The target was the ligand-binding domain of a transcriptional activator protein. The site on it combined a helical face, carrying both charged and nonpolar side chains, with neighbouring loops and a little strand. The binder was a helical miniprotein of 73 residues.

Target sequence: MHTDRPETRTLTTQPTAVRRALLHSDELSSWLPRAFGDVAVFLYRQGIAPKGYPFARYHPHSDGRVHVEAGFPVADPITGDSTVVPSSLPGGHVVAAWHNGPADQLRHAYHAITTWLTDQDATPTGDAWEIYHDLPAHNPHHHRTEVVQPITLTAARV

Starting binder sequence: SEEEEIMEFLISLFEIAEELEDEGASPEEISERLEKEIEKSPYAEKVRKILEEYPYVSPATFGIILLIYFYPR

Predicted structure:
């Protein structure tokens, strides 16, 4: 298991195609792969190629559940249907950390980002998202996942 | 093209698996049904090669298999 040192970059606003759900955390492991499959089939049927790896973005909910949107980046906004809808990921400054290992250990990447934010006096500007660079294959415990946290950098004093 | 036909076939397997899961079928029942569909198809050998990389096939896992074949390199 390995988490790399967080690094910053600047993104442009990224159109996405997603499914959304309000879920308890124990429902995610069954829901996410089906959601990715549903979005992939939708895009294939529309003749739209995804622009990158699948992702999930989580928004906390007050009743202990989580709003999740999961799907793929796309070149242009889609016209959705009742299930697969257009969304976007915010542009601007982000800090990102890589995790290579089981998904249930992603807390290490989030911890690295939190430590980085404190050290750099940076402010999160929205909810983070996870980008899944490996799919289950020969060893499902060796997954590369990137956690991306949108931020506002404090103006440099030095 | 053969690639399009295989993709449509894999999509049909995904949809069958989703329907069976929604009806309460066990993982074993789903696997047995998908194996029958694969054996009947003209793509059995290629599909089995794909599935050898993913030793468990469930509705959740099957969505991931579609990502491998749809996902740009």
């Amino acid at each position: 298991m390995h988490t790399d040192r967080p690094e910053t970059r600047t993104l442009t606003t990224q159109p996405t195609a997603v499914r959304r759900a309000l879920l308890h955390s124990d429902e995610l492991s069954s829901w996410l792969p089906r959601a990715f499959g549903d979005v992939a089939v939708f895009l294939y049927r529309q003749g739209i190629a995804p622009k990158g790896y699948p992702f999930a973005r989580y928004h906390p909910h007050s009743d202990g559940r989580v709003h999740v949107e999961a799907g793929f980046p796309v070149a242009d906004p889609i016209t959705g249907d009742s299930t697969v809808v257009p969304s976007s990921l915010p542009g601007g400054h982000v800090v990102a950390a890589w995790h290579n290992g089981p998904a249930d250990q992603l807390r290490h990447a989030y911890h690295a980002i939190t430590t980085w934010l404190t050290d750099q006096d940076a402010t999160p500007t929205g909810d983070a998202w996870e980008i899944y660079h490996d799919l289950p294959a020969h060893n499902p415990h060796h997954h590369r996942t990137e956690v991306v946290q949108p931020i506002t950098l404090t103006a440099a004093r030095v | 093209s053969e690639e399009e036909e295989i993709m449509e076939f894999l999509i049909s397997l995904f949809e069958i698996a989703e329907e069976l899961e929604d009806e309460g079928a066990s993982p074993e029942e789903i696997s047995e049904r998908l194996e029958k569909e694969i054996e009947k198809s003209p793509y059995a050998e290629k599909v089995r090669k794909i599935l050898e990389e993913y030793p468990y096939v469930s509705p959740a896992t099957f969505g991931i298999i579609l990502l491998i074949y749809f996902y740009p390199r």

All structures and binding outcomes here were computed, so each is a prediction rather than a measurement. Each mutant was made from, and compared with, the best design up to that point, called the parent sequence.

The first mutation was I11E. Ile11, in the binder's first helix, packed against the target's Val41, Tyr44 and Arg45. The I11E mutant showed much poorer predicted binding and could not be placed on the target with confidence. An acid near Arg45 might look attractive, but the cost of pushing a charge against valine and tyrosine probably outweighed any gain.

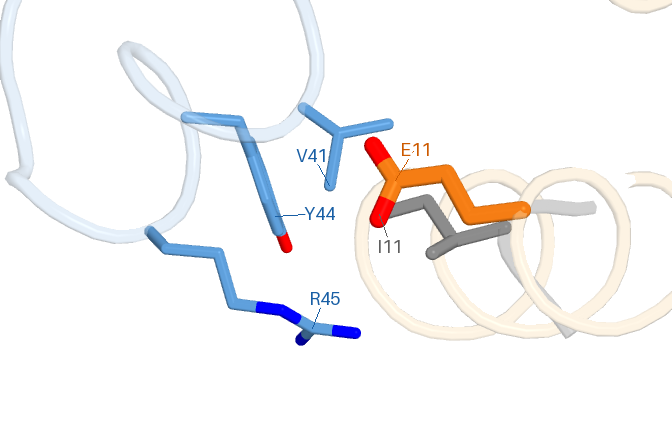
I11E is laid onto the parent's pose beside target Val41, Tyr44 and Arg45, with the old side chain gray, the new one orange and target residues blue. Dashes in these pictures mark polar contacts in a single prediction; the text counts only contacts that most of the models share.

E53Q removed the charge from a binder loop residue, Glu53, that grazed the target's His138. In the model, this left the binder about as sticky toward the target as before. The pose shifted and Gln53 found no lasting contact, which suggested that the glutamate's light touch had contributed little. The parent sequence was kept.

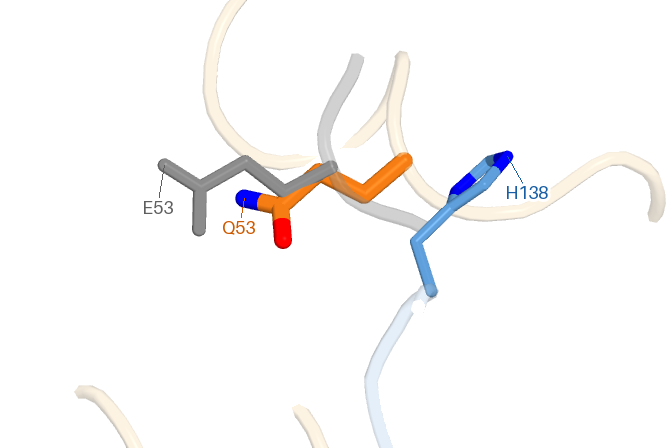
E53Q is shown near target His138, with the parent binder laid onto the new pose.

I11H returned to the binder's Ile11 and its contacts with the target's Val41, Tyr44 and Arg45. Once histidine was introduced, the predicted interaction weakened sharply, and again no reliable pose emerged. Histidine is usually neutral, so charge alone was unlikely to explain both results here. The patch seemed to favor a nonpolar side chain of isoleucine's shape.

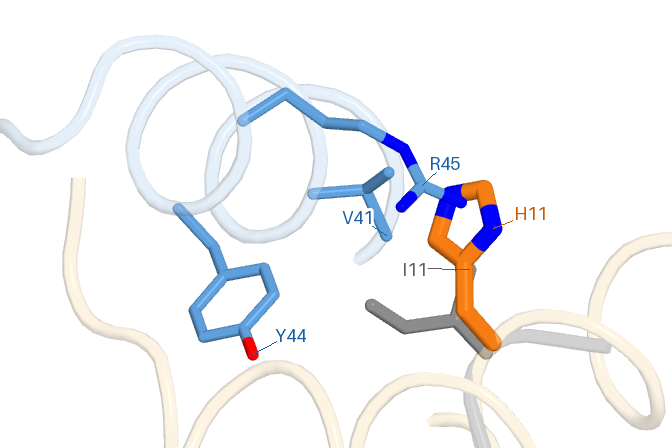
I11H is laid onto the parent's pose beside target Val41, Tyr44 and Arg45.

F14H and I68Y were made together. The binder's Phe14 lay against the target's Gly37 and Val41, while Ile68, in its fourth helix, rested on the target's Leu135. The model said the pair weakened the interface. His14 stayed on Gly37 and hydrogen-bonded to the target's Asp38 but left Val41, and Tyr68 only brushed Leu135. The pose also moved, separating binder Ile11 from target Arg45. Lost nonpolar packing was a plausible cause, though neither mutation could be blamed individually.

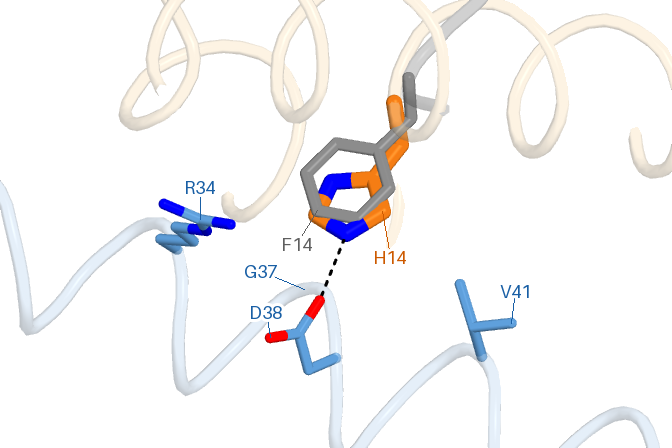
F14H is shown with target Arg34, Gly37, Asp38 and Val41.

The next mutant combined E21I and I64R. The binder's Glu21 formed a salt bridge with the target's Arg34, and its Ile64 packed on the target's Leu135 and Pro136. This mutant showed far poorer predicted binding, with no dependable placement on the target. One mutation removed a charge pair and the other put a long, charged side chain on a greasy surface, so either could have done the damage.

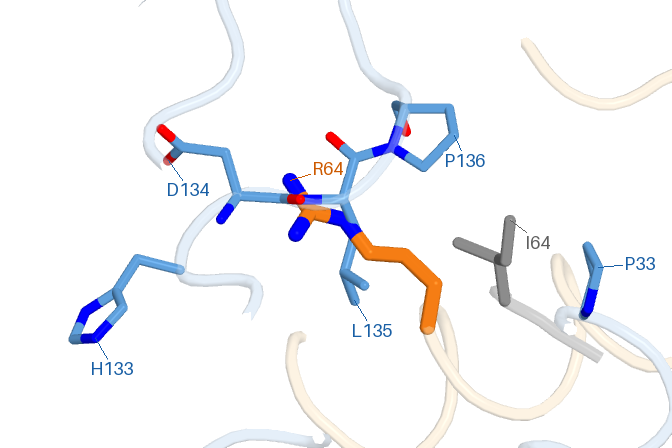
I64R is laid onto the parent's pose beside target Pro33, His133, Asp134, Leu135 and Pro136.

E53D shortened the binder's Glu53, the loop residue that skimmed target His138, by one carbon. This rendered the modelled binder stickier, and the mutant became the parent sequence. Asp53 made no persistent target contact, but the pose shifted. The binder's Phe14 now reached target Asp38, its Pro59 packed on target Arg34, and its Tyr71 hydrogen-bonded to the backbone of target Tyr132. In exchange, the binder's Glu8 and Ile11 lost hold of target Arg45. The benefit was probably indirect, perhaps through a loop shape that aspartate favored and the longer glutamate and glutamine did not.

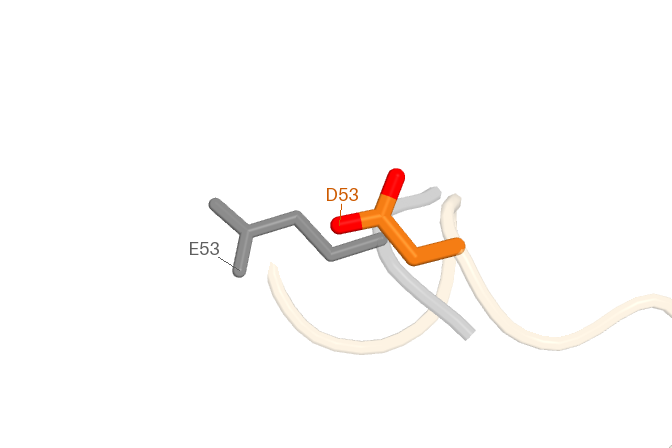
E53D is shown with the parent binder laid onto the new pose and no target residue close enough to draw.

E18L was then paired with I64D. The binder's Glu18 both packed on and formed a salt bridge with the target's Arg34, while sitting near the like charge of target Asp38. Binder Ile64 now lay on the target's Pro33 and Pro136. With both mutations in place, the predicted interaction weakened greatly. Leu18 kept the packing without the salt bridge, and Asp64 left both prolines for target Ala137. The binder's Glu8 regained its bridge to target Arg45, but its Tyr71 came off target Leu135. Relieving the repulsion at Asp38 apparently could not offset the combined losses.

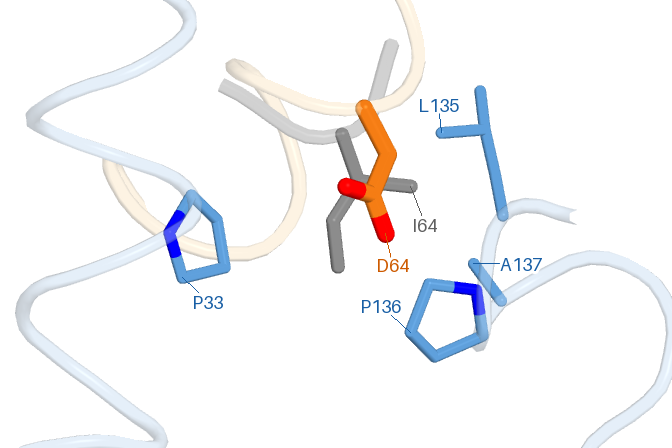
I64D is shown with target Pro33, Leu135, Pro136 and Ala137.

F14Y added a hydroxyl to the binder's Phe14, which by now covered the target's Arg34, Gly37, Asp38 and Val41. The model predicted a weaker interface. Tyr14 still packed on Gly37 and Val41, and it hydrogen-bonded to the Asp38 side chain and the backbone of Arg34 and Asp38. Some contacts returned elsewhere, but binder Phe70 lost target Ala40, and binder Tyr71 lost target Tyr132 and Leu135. As with histidine here, new hydrogen bonds did not bring a better result, possibly because a polar group must shed water and fitted this flat patch less well.

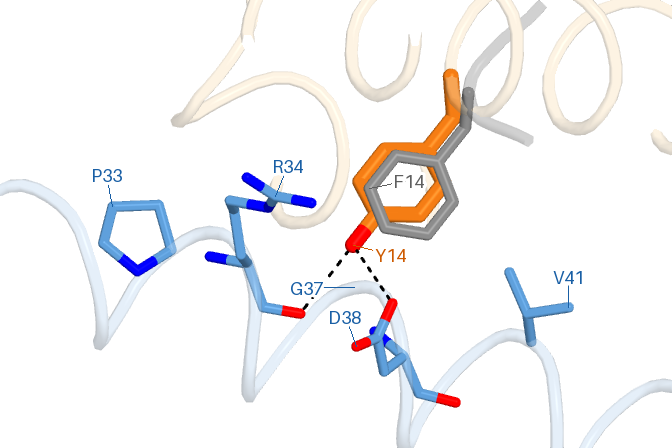
F14Y is shown with target Pro33, Arg34, Gly37, Asp38 and Val41.

M7Q and L66K came as a pair. The binder's Met7 leaned on the target's Tyr44, while its Leu66 was just within reach of the target's Gly37 and Val41. The double mutant showed much poorer predicted binding, and its position on the target was uncertain. Glutamine may have been a poor partner for the aromatic ring, or lysine may have disturbed the packing between the binder's own helices. The two effects could not be separated.

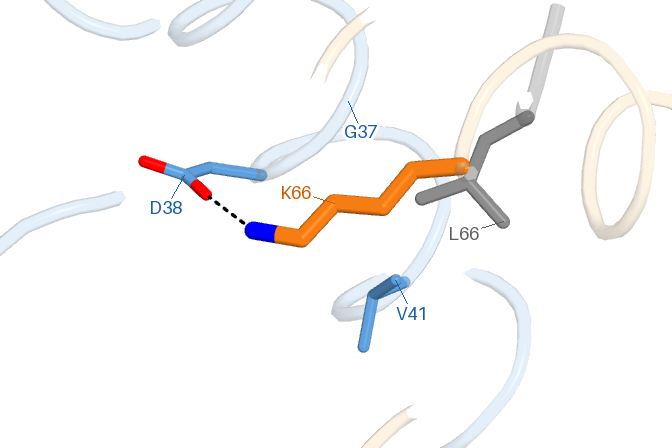
L66K is shown with target Gly37, Asp38 and Val41.

P55G replaced a binder loop proline that had no regular contact with the target. The mutation made the binder less sticky in the model. Gly55 also stayed clear of the target, but the pose moved, taking binder Phe70 off target Ala40 and binder Tyr71 away from target Pro54 and Tyr132. Proline restricts a backbone and glycine frees it, so the loop may have been helping to position the fourth helix.

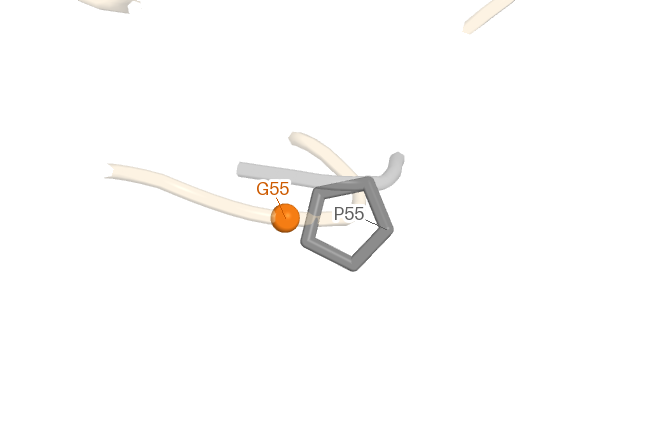
P55G is shown with no target residue close enough to draw.

E4N altered Glu4, near the start of the binder's first helix, which only glanced off the target's Tyr44. Once asparagine was introduced, the computed interaction weakened. Asn4 made the same faint contact, while farther away binder Ile64 lost target Pro136 and binder Tyr71 lost target Tyr132 and Leu135. The local contacts did not explain this, although asparagine is generally less suited to helices than glutamate.

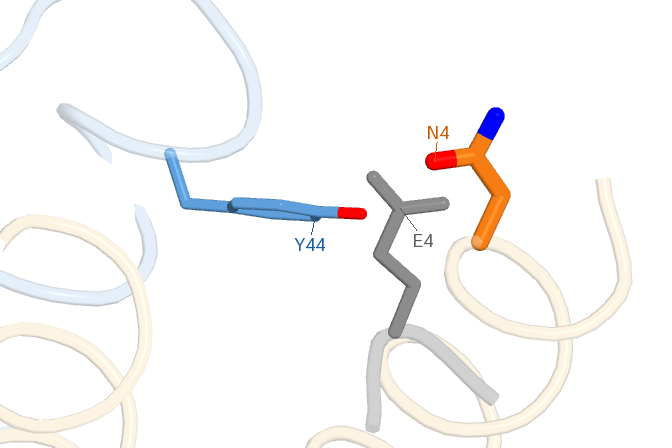
E4N is shown with target Tyr44.

E15Y placed an aromatic ring at the binder's Glu15, which in this parent sequence formed a salt bridge with the target's Arg45. According to the model, the mutation weakened the interface. Tyr15 scarcely reached target Val41. Binder Glu8 took over the bridge to Arg45, and binder Tyr71 traded target Pro54, Tyr132 and Leu135 for Pro50. The ring seemingly offered too little packing to replace a well-placed charge.

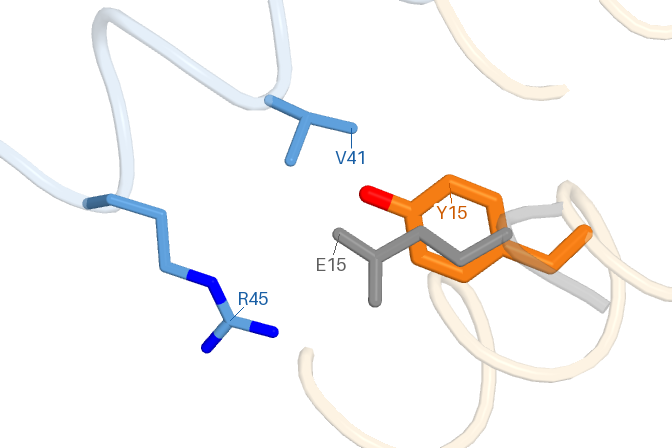
E15Y is shown with target Val41 and Arg45.

E18D kept the charge of the binder's Glu18 while shortening a side chain that both lay against and paired with target Arg34. The E18D mutant showed far poorer predicted binding. Asp18 retained the salt bridge and remained near target Asp38, but it no longer packed on the arginine. Binder Pro59 also left Arg34, and binder Tyr71 lost target Pro54 and Tyr132. Together with the earlier leucine mutant, this suggested that glutamate served two purposes, supplying a charge and a carbon chain long enough to lie along the arginine.

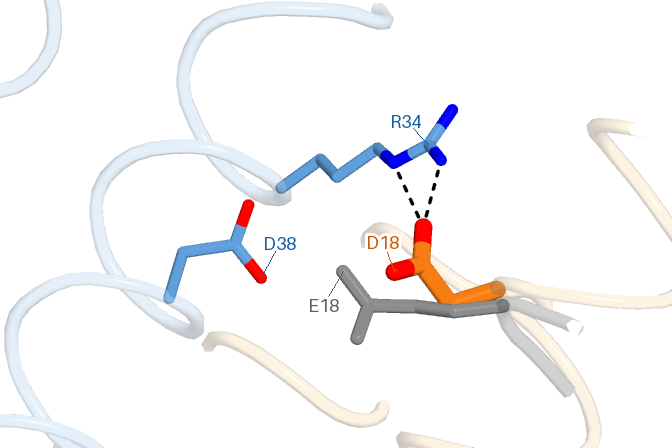
E18D is shown with target Arg34 and Asp38.

E15D applied the same shortening to the binder's Glu15, the partner of target Arg45. It left the modelled binder less sticky toward the target. Asp15 held no consistent contact, probably because its carboxylate fell short of the arginine. Tyrosine had lacked the charge, and aspartate appeared to lack the reach.

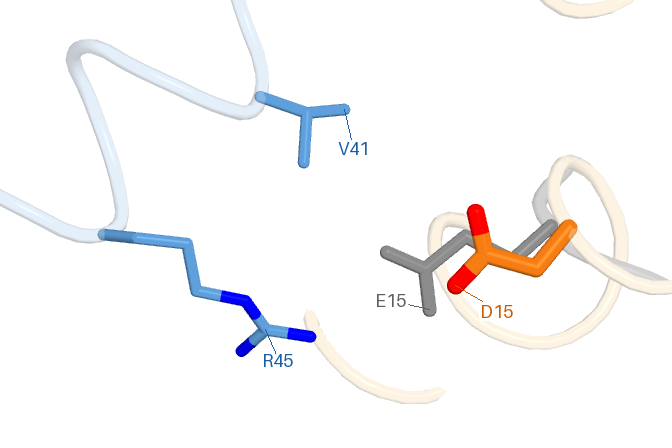
E15D is shown with target Val41 and Arg45.

L67T and I68N changed neighbours in the binder's fourth helix. Leu67 packed among the target's Phe36, Pro54, Phe72 and Leu135, and Ile68 lay on that same Leu135. Once both were introduced, the predicted interaction strengthened, and this mutant became the parent sequence. Thr67 kept Phe72 and Leu135, whereas Asn68 made only a glancing contact with Leu135. Binder Ile64 moved from target Pro136 onto Leu135, which binder Tyr71 left. Reduced bulk may have let the helix settle more comfortably, but the contacts gave no clear explanation, and neither mutation was tested alone.

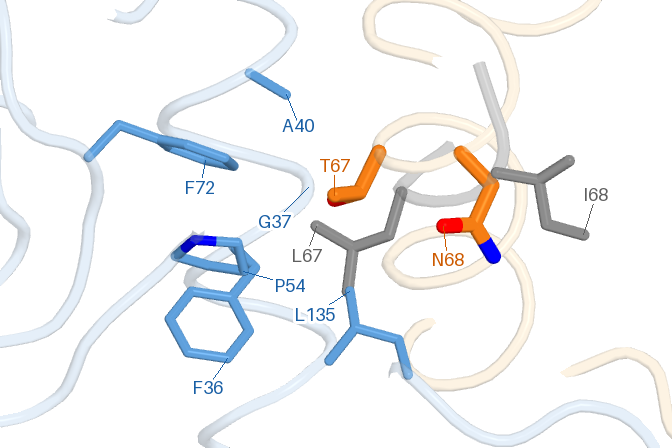
L67T and I68N are shown with target Phe36, Gly37, Ala40, Pro54, Phe72 and Leu135.

A60E enlarged Ala60, a residue of the binder's fourth helix that sat against the target's Ser30 and Pro33. The model said this weakened the interface. Glu60 touched the same two residues and gained no salt bridge, so it probably paid for bringing a charge into a close contact without receiving anything in return.

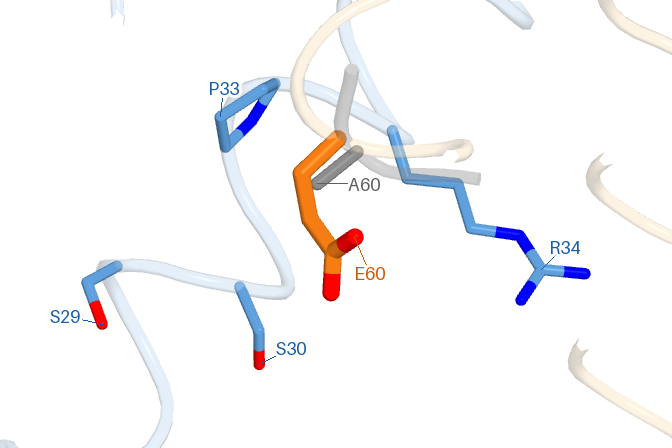
A60E is shown with target Ser29, Ser30, Pro33 and Arg34.

A25L enlarged Ala25, a binder loop residue with no sustained target contact. The A25L mutant showed better predicted binding and was carried forward as the parent sequence. Leu25 did not engage the target either, so the contacts left the gain unexplained. Better packing within the binder was one possibility.

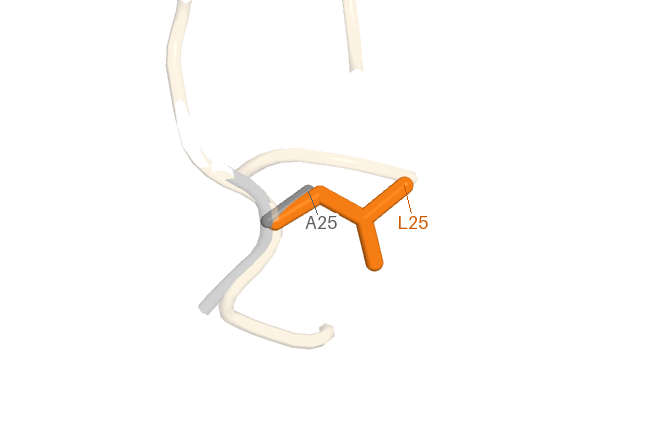
A25L is shown with no target residue close enough to draw.

A60E was then made in this new parent sequence, where binder Ala60 still faced the target's Ser30 and Pro33. It again rendered the binder less sticky in the model. Glu60 packed on the same pair, and new contacts from binder Thr67 to target Phe36 and from binder Tyr71 to target Asp134 did not compensate. The same result in two backgrounds supported a preference for alanine's small, neutral side chain.

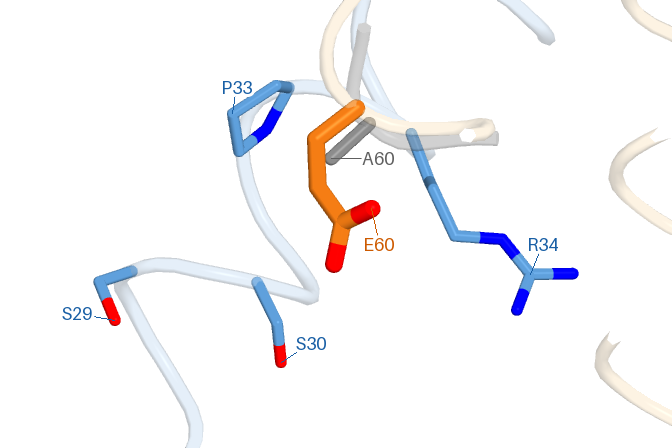
A60E is shown in the updated binder with target Ser29, Ser30, Pro33 and Arg34.

The best design overall carried A25L, E53D, L67T and I68N. Its predicted binding was far better than that of the starting binder, and its interface was modelled with confidence.

Final binder sequence: SEEEEIMEFLISLFEIAEELEDEGLSPEEISERLEKEIEKSPYAEKVRKILEDYPYVSPATFGIILTNYFYPR

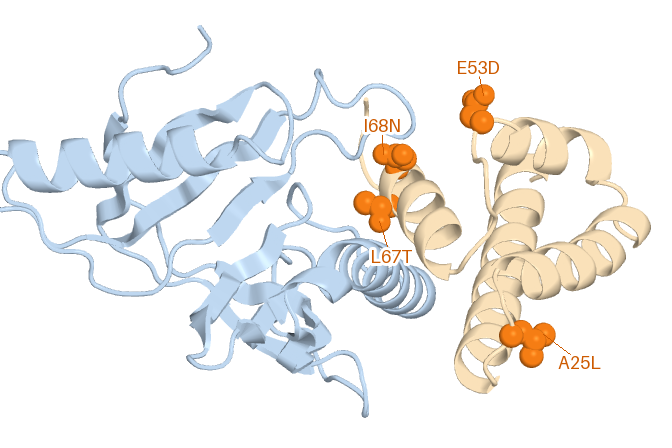
The final complex is shown with the target pale blue, the binder pale orange and side chains that differ from the start as orange spheres.

The predictions favored a first helix with a nonpolar strip flanked by acids. The binder's Met7, Ile11 and Phe14 covered the target helix around Gly37, Val41 and Tyr44, and every mutant that made this strip more polar fared worse, even when it added hydrogen bonds. The binder's Glu18, Glu21 and Asp22 surrounded target Arg34, and its Glu15 paired with target Arg45. At binder positions 15 and 18, glutamate's full length was preferred to aspartate.

On the fourth helix, the predictions favored a small residue at position 60 against target Ser30 and Pro33, and a hydrophobic one at 64 against target Pro33 and Leu135, although charges at 64 were tried only in double mutants. Threonine at 67 and asparagine at 68 were favored as a pair. The binder's aromatic Phe70 and Tyr71, never mutated, completed the interface, the first on target Ala40, Leu43, Tyr44 and Pro50 and the second on target Tyr53, Pro54 and Leu135.

In the binder's loops, the predictions favored Leu25, Pro55 and Asp53, which in the final model packed on target His138 and made a backbone hydrogen bond to it. The changes to avoid were polar groups on the nonpolar patches, shortened acids facing the arginines, and added flexibility in the loop leading into the fourth helix.